Client: My target is the SLH domain-containing protein from Tissierella pigra.

Target sequence: MKGEREMDKIKCMKKVIEVMLDGKEPKYLDFEEYIPETQDFAQLLYEMQENGYIKGFDFARAKGKPSIPFIDKDAKVTDLGIKFYKN

Starting nanobody, numbered sequentially: QVQLVESGGGLVQAGGSLRLSCAASGSLLLPDATGWYRQAPGKERELVAAIFTSDGSTYYADSVKGRFTISRDNAKNTVYLQMNSLKPEDTAVYYCAAADVRLGTTYWGQGTQVTVSS

Folding the sequences together gives this model.
């Protein structure tokens, strides 16, 4: 059901924000229970940055897919990300 | 853990070529991607090329497309950056970087200097 998958994604995005607000880098090992593949987790981070909730990732894209985040500086949550988290 | 050692930098005239190497050692876990950043004096580091461990797909920044080629030798656990048609604007310290999505970290080499004279 479409609503179930959307709920799981929102929950994961809020947990990413929670982790980052705690001063930690988001890692797939904390999400493997909910997200079946590392690539799906990398895609989630990409979408969160494209939506403006987080920043600080350099995404290398291959064949039209965001795949792997590189981190040059600490990643952080934006004001928009905090508003999203609180809703 | 991944340890990265760059080599192949140097001085070259504009229009010339260089091949950078990034040898990875240590941990048996392969990174999800290995890439090359560069940092010119007074500028922030920028990602210029990356190769993906899963399928060998590549990424290039617009500024280097058609001139730089990234490749991987799995037997040597080494990633190469072939840099052709070099310009003075390519002058920078080049850093190998490896991204690990499982651990949420990026590993860095110490850098190798590339200087392109006019």
């Amino acid at each position: 059901m479409k609503g179930e998958r959307e709920m799981d994604k929102i929950k994961c995005m809020k947990k990413v924000i929670e982790v980052m607000l705690d001063g930690k880098e988001p890692k797939y090992l904390d999400f493997e229970e909910y997200i079946p593949e590392t690539q799906d987790f990398a895609q989630l981070l990409y979408e969160m940055q494209e939506n403006g909730y987080i920043k600080g990732f350099d995404f290398a894209r291959a064949k039209g897919k965001p795949s792997i985040p590189f981190i040059d500086k600490d990643a952080k949550v934006t004001d928009l990300g905090i508003k999203f988290y609180k809703n | 853990q991944v340890q990265l050692v760059e080599s192949g930098g140097g001085l070259v005239q504009a229009g010339g070529s260089l091949r950078l190497s990034c040898a990875a050692s240590g941990s048996l876990l392969l990174p999800d991607a290995t890439g090359w950043y560069r940092q010119a004096p007074g500028k922030e580091r920028e990602l210029v090329a990356a190769i993906f461990t899963s399928d060998g797909s590549t990424y290039y920044a617009d500024s280097v497309k058609g001139r730089f080629t990234i490749s991987r030798d799995n037997a040597k656990n080494t990633v190469y950056l072939q840099m052709n048609s070099l310009k003075p604007e390519d002058t920078a310290v080049y850093y190998c970087a490896a991204a690990d999505v499982r651990l949420g970290t990026t590993y860095w080499g110490q850098g190798t200097q590339v200087t392109v004279s006019s």

Consultant: Every structure and outcome here is a computed prediction, not a laboratory measurement.

Client: Could you let me know whether p.Arg102Asn is likely to hurt the interaction?

Consultant: Yes, it is predicted to hurt. In CDR3, Arg102 forms a salt bridge with target Glu32, backbone hydrogen bonds with Tyr28 and Leu29, and contacts with Leu29 and Thr38. Asparagine only rests against Leu29, probably lacking the reach and charge for Glu32.

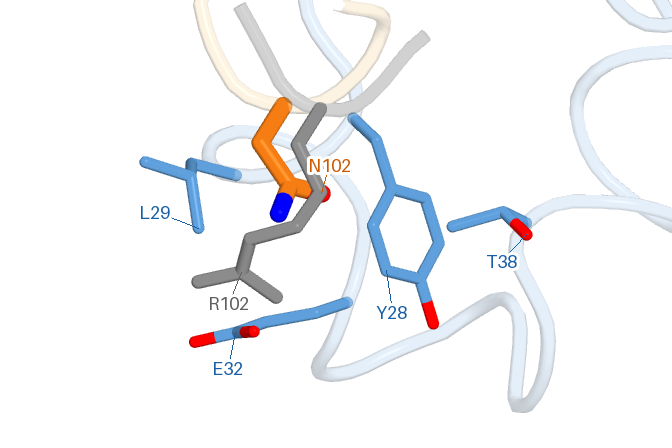
The binder's p.Arg102Asn near target Tyr28, Leu29, Glu32 and Thr38, with the old side chain gray, the new one orange and target residues blue. In every panel, a dashed line is a polar contact in that particular model; the description keeps to bonds found in a majority of the models.

Client: Tell me whether p.Gly35Ser + p.Arg102Gly affects binding.

Consultant: It seems to: predicted binding weakens. Gly102 keeps the backbone hydrogen bonds but gives up the salt bridge and side-chain packing. Ser35, in CDR1, presses closer to target Phe70, while binder Tyr37 loses its hydrogen bond to target Asp58. Either substitution could be responsible.

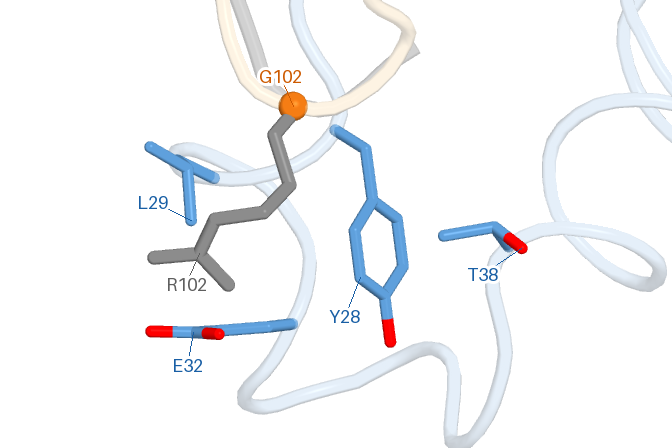
p.Arg102Gly beside target Tyr28, Leu29, Glu32 and Thr38.

Client: Would ordering p.Ala33Asp give me a better binder?

Consultant: No, a far worse one is predicted, with no reliable placement on the target. Ala33, in CDR1, nestles against target Ile68 and Phe70, where burying a charge is probably costly.

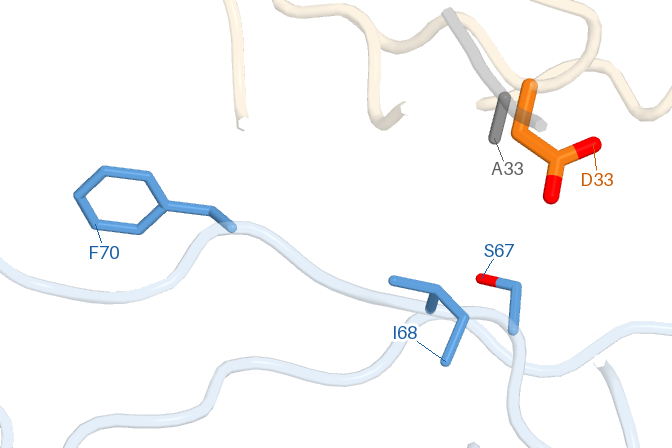
p.Ala33Asp beside target Ser67, Ile68 and Phe70.

Client: Is p.Asp32Thr + p.Tyr59Arg likely to hurt?

Consultant: Yes, severely: the prediction finds no convincing complex. The binder's Asp32, in CDR1, contacts target Ile68, and its Tyr59, in CDR2, lies against target Ala60 and Arg61. The new arginine might repel Arg61, though neither substitution is isolated.

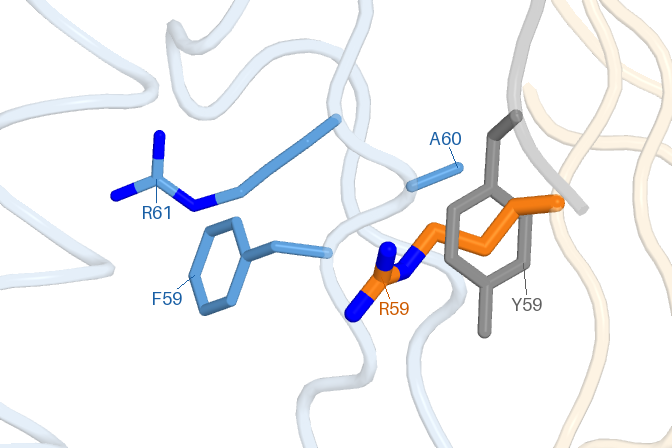
p.Tyr59Arg beside target Phe59, Ala60 and Arg61.

Client: Does p.Ala33Phe affect binding?

Consultant: It seems to: predicted binding weakens sharply, and the docking becomes uncertain. Phenylalanine is hydrophobic like target Ile68 and Phe70, but its ring is probably too large for the space alanine occupies.

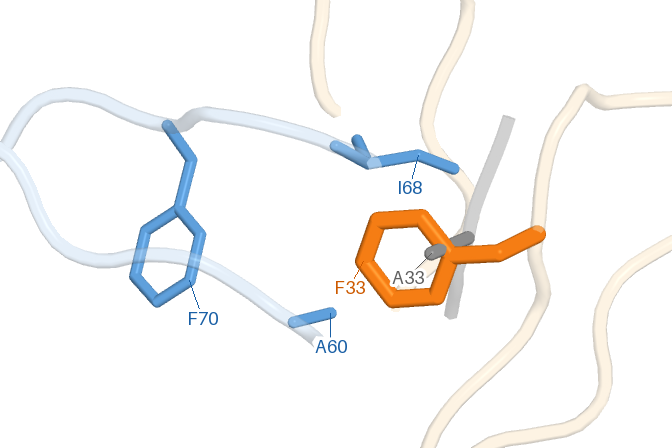
p.Ala33Phe beside target Ala60, Ile68 and Phe70.

Client: Would p.Ala33Leu + p.Phe52Tyr give me a better binder?

Consultant: No, a worse one is expected. Leu33 retains the contacts with target Ile68 and Phe70. In CDR2, Phe52 covers target Ala60, Arg61, Ala62 and Ile68, whereas tyrosine trades that packing for a hydrogen bond to the Ala60 backbone. That may be a poor exchange, but leucine could also contribute.

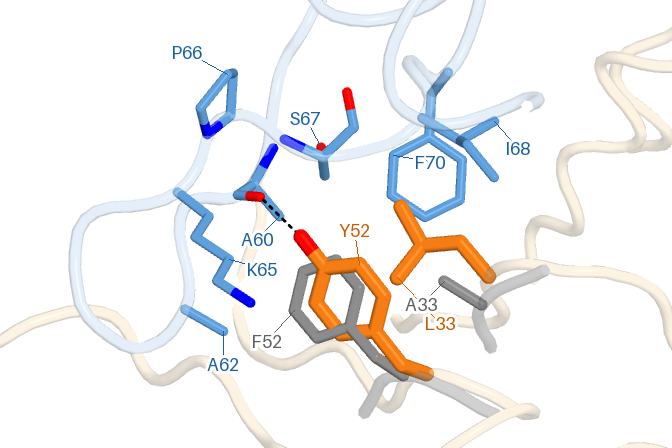
p.Ala33Leu + p.Phe52Tyr near target Ala60, Ala62, Ile68 and Phe70.

Client: Could you tell me whether p.Ala97Val + p.Thr106Phe would hurt?

Consultant: Yes, badly, with no dependable binding arrangement predicted. Both sit in CDR3: Ala97 touches target Phe70, and Thr106 lies against target Ile71 and hydrogen-bonds to its backbone. The pair adds bulk and removes a hydroxyl, and either might disrupt the fit.

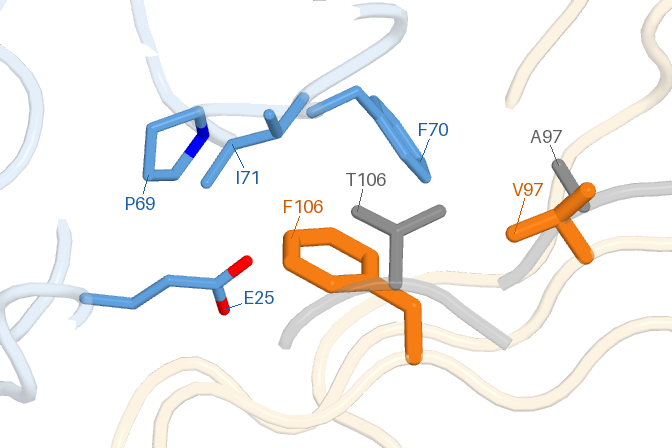
p.Ala97Val + p.Thr106Phe near target Glu25, Pro69, Phe70 and Ile71.

Client: Tell me whether p.Val101Asp changes binding.

Consultant: It seems to: modelled binding is far weaker. Val101, in CDR3, fits against target Phe41, Ile68 and Pro69, with a backbone hydrogen bond to Tyr28. Aspartate touches only Thr38 and Ile68. New polar contacts elsewhere, with target Arg61 and Glu25, apparently cannot offset a charge in this hydrophobic patch.

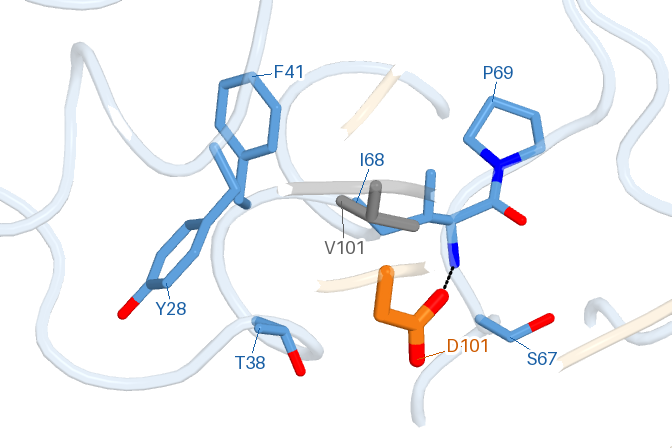
p.Val101Asp among target Tyr28, Thr38, Phe41, Ile68 and Pro69.

Client: Would ordering p.Ala99Met + p.Thr106Leu get me a better binder?

Consultant: No, a much worse one is predicted, without a trustworthy docked structure. Ala99, in CDR3, sits against target Phe70, where methionine may be crowded, and leucine lacks the hydroxyl Thr106 offers the target's Ile71 backbone. Their effects cannot be separated here.

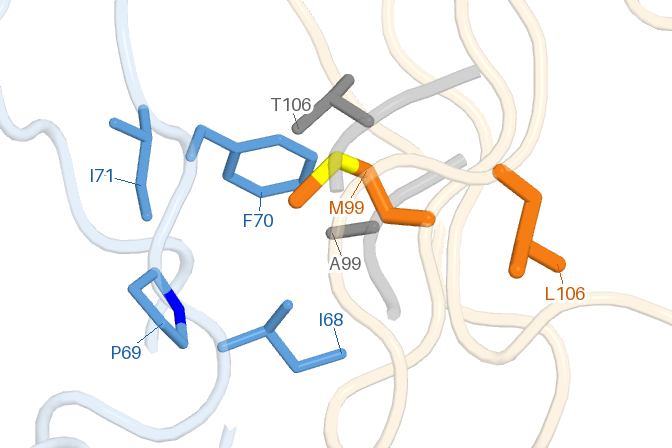
p.Ala99Met + p.Thr106Leu near target Ile68, Pro69, Phe70 and Ile71.

Client: Is p.Thr34Met + p.Tyr59Lys likely to harm the interaction?

Consultant: Yes, greatly: the predicted complex becomes unreliable. Thr34, in CDR1, only grazes target Phe70. Lysine at binder position 59 again brings positive charge toward target Arg61, so repulsion is plausible, but methionine could be at fault too.

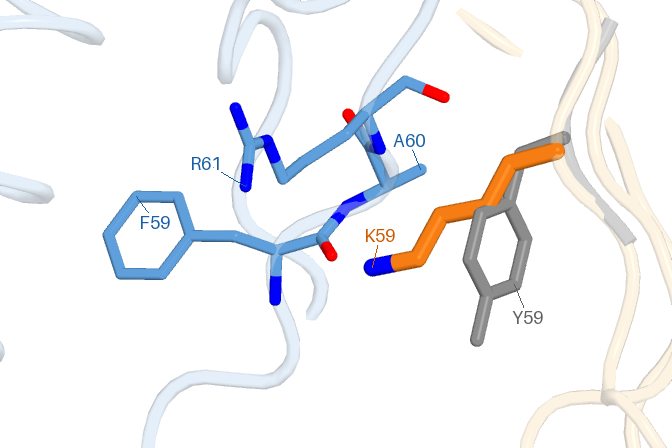
p.Tyr59Lys, overlaid on the earlier design's pose, beside target Phe59, Ala60 and Arg61.

Client: Does p.Leu103Phe affect binding?

Consultant: It seems to: predicted binding weakens. Leu103, in CDR3, just brushes target Lys27 and Leu29. Phenylalanine settles onto Leu29, but binder Arg45 loses its salt bridge to target Asp72, and binder Phe52 and Tyr59 leave target Arg61. The ring may shift the whole nanobody.

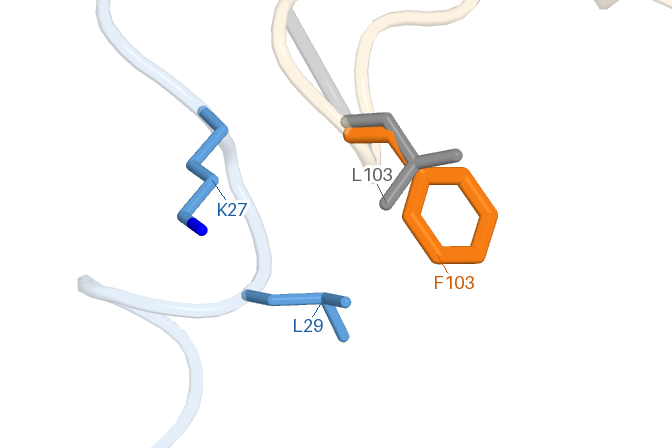
p.Leu103Phe beside target Lys27 and Leu29.

Client: Would p.Thr106Phe alone give me a better binder?

Consultant: No, a far worse one is expected. The ring reaches target Glu25, Phe70 and Ile71, but the hydrogen bond to Ile71 disappears. Binder Arg102 also loses its hydrogen bond to target Tyr28 and its packing against Leu29, suggesting that CDR3 is displaced.

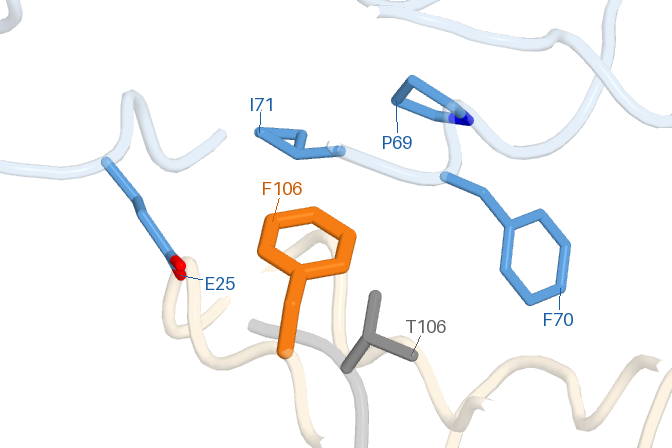
p.Thr106Phe beside target Glu25, Pro69, Phe70 and Ile71.

Client: Could you let me know whether p.Ser57Ile would hurt?

Consultant: Yes, it is predicted to. Ser57, in CDR2, skims target Ala62, while isoleucine finds no lasting contact, and binder Tyr59 slips off target Arg61. A hydrophobic side chain here may simply be left exposed.

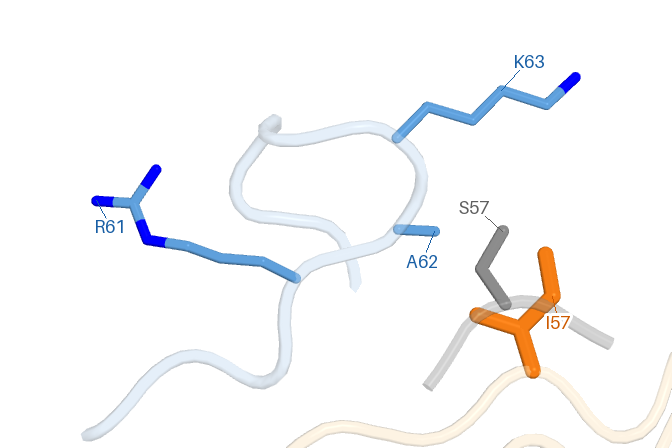
p.Ser57Ile near target Arg61, Ala62 and Lys63.

Client: Tell me whether p.Gly35Ala affects binding.

Consultant: It seems to: modelled binding weakens. Alanine meets target Phe70, which glycine scarcely reaches, and CDR3 gains contacts, though binder Tyr59 loses target Arg61. The contacts don't clearly explain the result; since the serine design also fares worse, Phe70 may need the room.

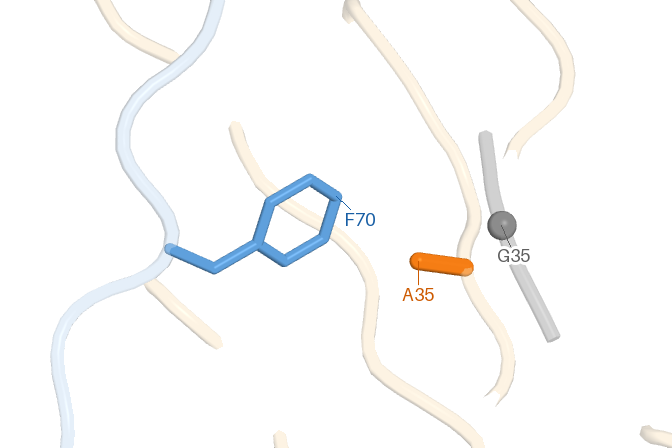
p.Gly35Ala beside target Phe70.

Client: Would ordering p.Thr106Leu alone give me a better binder?

Consultant: No, a far worse one is predicted, with no credible docking. Leucine, like phenylalanine, is larger than threonine and cannot replace its hydrogen bond to the target's Ile71 backbone, so a small polar residue seems important. The starting design remains the running best.

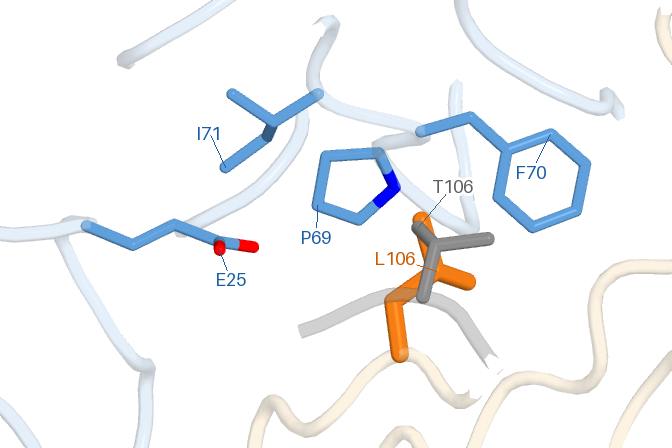
p.Thr106Leu beside target Glu25, Pro69, Phe70 and Ile71.

Client: Is p.Phe52Pro + p.Tyr59Asp likely to hurt?

Consultant: No, it is predicted to help, and this design becomes the running best. Pro52 covers less than phenylalanine but still meets target Ile68, and Asp59 only grazes target Arg61. Binder Ala50 gains contact with target Ala60. Negative charge near Arg61 may be favorable, but neither substitution can take the credit alone.

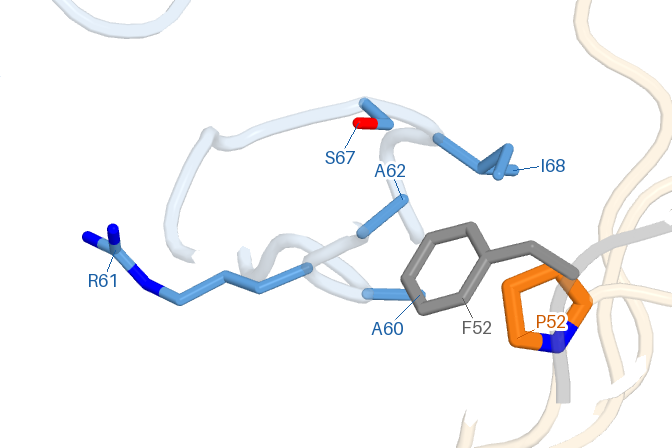
p.Phe52Pro near target Ala60, Arg61, Ala62 and Ile68.

Client: Does adding p.Leu103Thr to that design affect binding?

Consultant: It seems to: predicted binding improves, making this the running best. Like leucine, threonine hardly touches target Lys27 and Leu29, while binder Ser57 gains a hydrogen bond to the target's Lys63 backbone. Local contacts don't explain the gain, though a small polar residue may suit this peripheral spot.

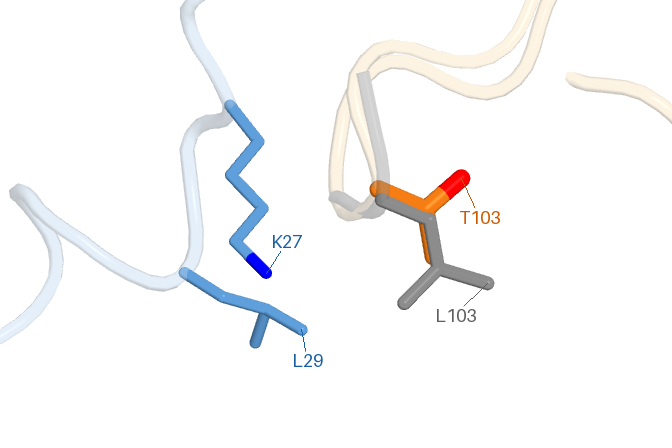
p.Leu103Thr beside target Lys27 and Leu29.

Client: Would p.Asp55Glu give me a better binder than I have now?

Consultant: No, a worse one is expected, so Asp55 stays. In the running best, this CDR2 residue rests on target Ala62, which glutamate only brushes. Binder Pro52 loses target Ile68, and the Ser57 hydrogen bond goes too. With the charge unchanged, the extra length probably unsettles the loop.

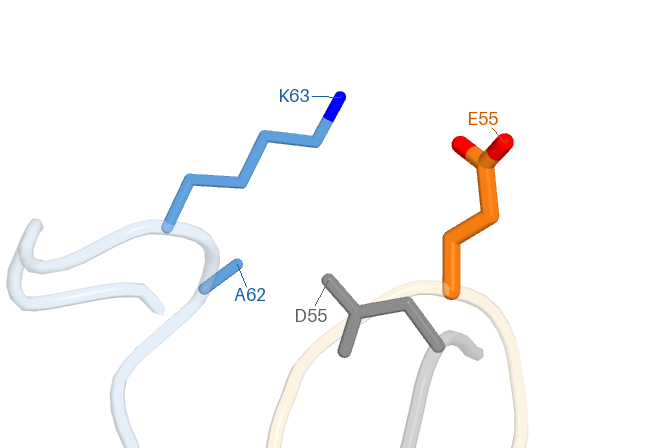
p.Asp55Glu beside target Ala62 and Lys63.

Client: Could you tell me whether p.Pro52Ile is likely to hurt?

Consultant: No, it should help, by the prediction, and it is carried forward. In the running best, Pro52 contacts target Ala62 and Ile68; isoleucine extends this to Ala60 and Arg61. Binder Asp59 now lies against Arg61, and binder Leu47 against target Phe70. The fuller packing apparently outweighs losing the Ser57 hydrogen bond.

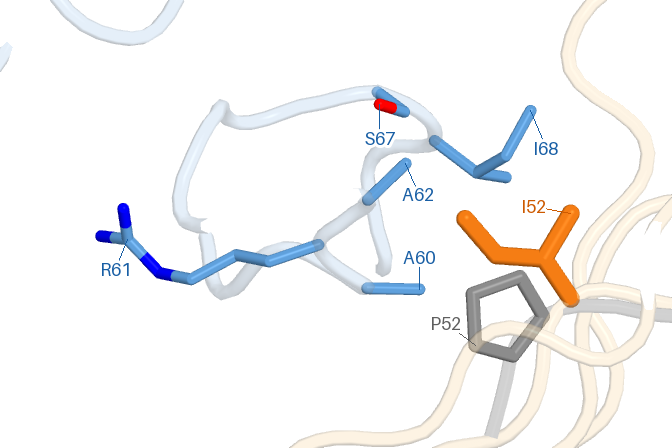
p.Pro52Ile among target Ala60, Arg61, Ala62 and Ile68.

Client: Which design is best overall?

Consultant: The one carrying p.Phe52Ile + p.Tyr59Asp + p.Leu103Thr. It is predicted to bind far better than the start, with a confidently modelled interface that includes a salt bridge from binder Asp59 to target Arg61.

Its sequence is: QVQLVESGGGLVQAGGSLRLSCAASGSLLLPDATGWYRQAPGKERELVAAIITSDGSTDYADSVKGRFTISRDNAKNTVYLQMNSLKPEDTAVYYCAAADVRTGTTYWGQGTQVTVSS

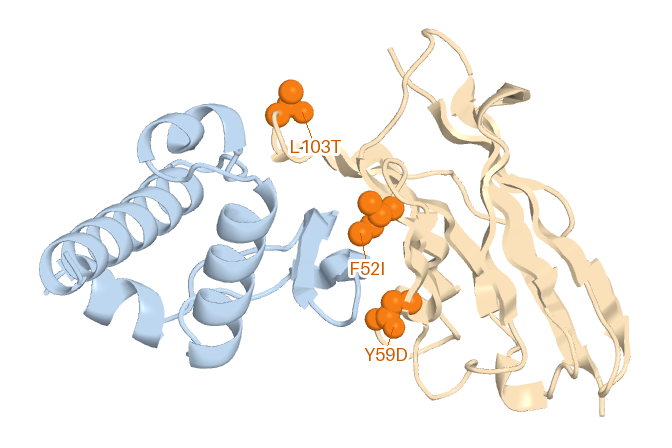
The final complex, with the target pale blue, the binder pale orange and side chains that differ from the start as orange spheres.

Client: What does this target want from a binder?

Consultant: The predictions favor a close fit around target Ile68 and Phe70, with small binder residues: Ala33, Gly35, and probably Ala97 and Ala99, which change only in paired substitutions. Framework Tyr37 and Leu47 also cover Phe70, while Tyr37 hydrogen-bonds to target Asp58 and Arg45 pairs with target Asp72.

In CDR3, they favor hydrophobic Val101 against target Phe41, Ile68 and Pro69, long, positive Arg102 for target Glu32, and the Thr106 hydroxyl for the target's Ile71 backbone, with small, polar Thr103 at the edge. In CDR2, they favor branched, hydrophobic Ile52 across target Ala60 to Ala62 and Ile68, short side chains at 55 and 57, and probably an acidic residue at 59 facing target Arg61.

They argue against negative charge at binder positions 33 and 101, aromatic rings at 33, 103 and 106, leucine at 106 and, less certainly, positive charge at 59.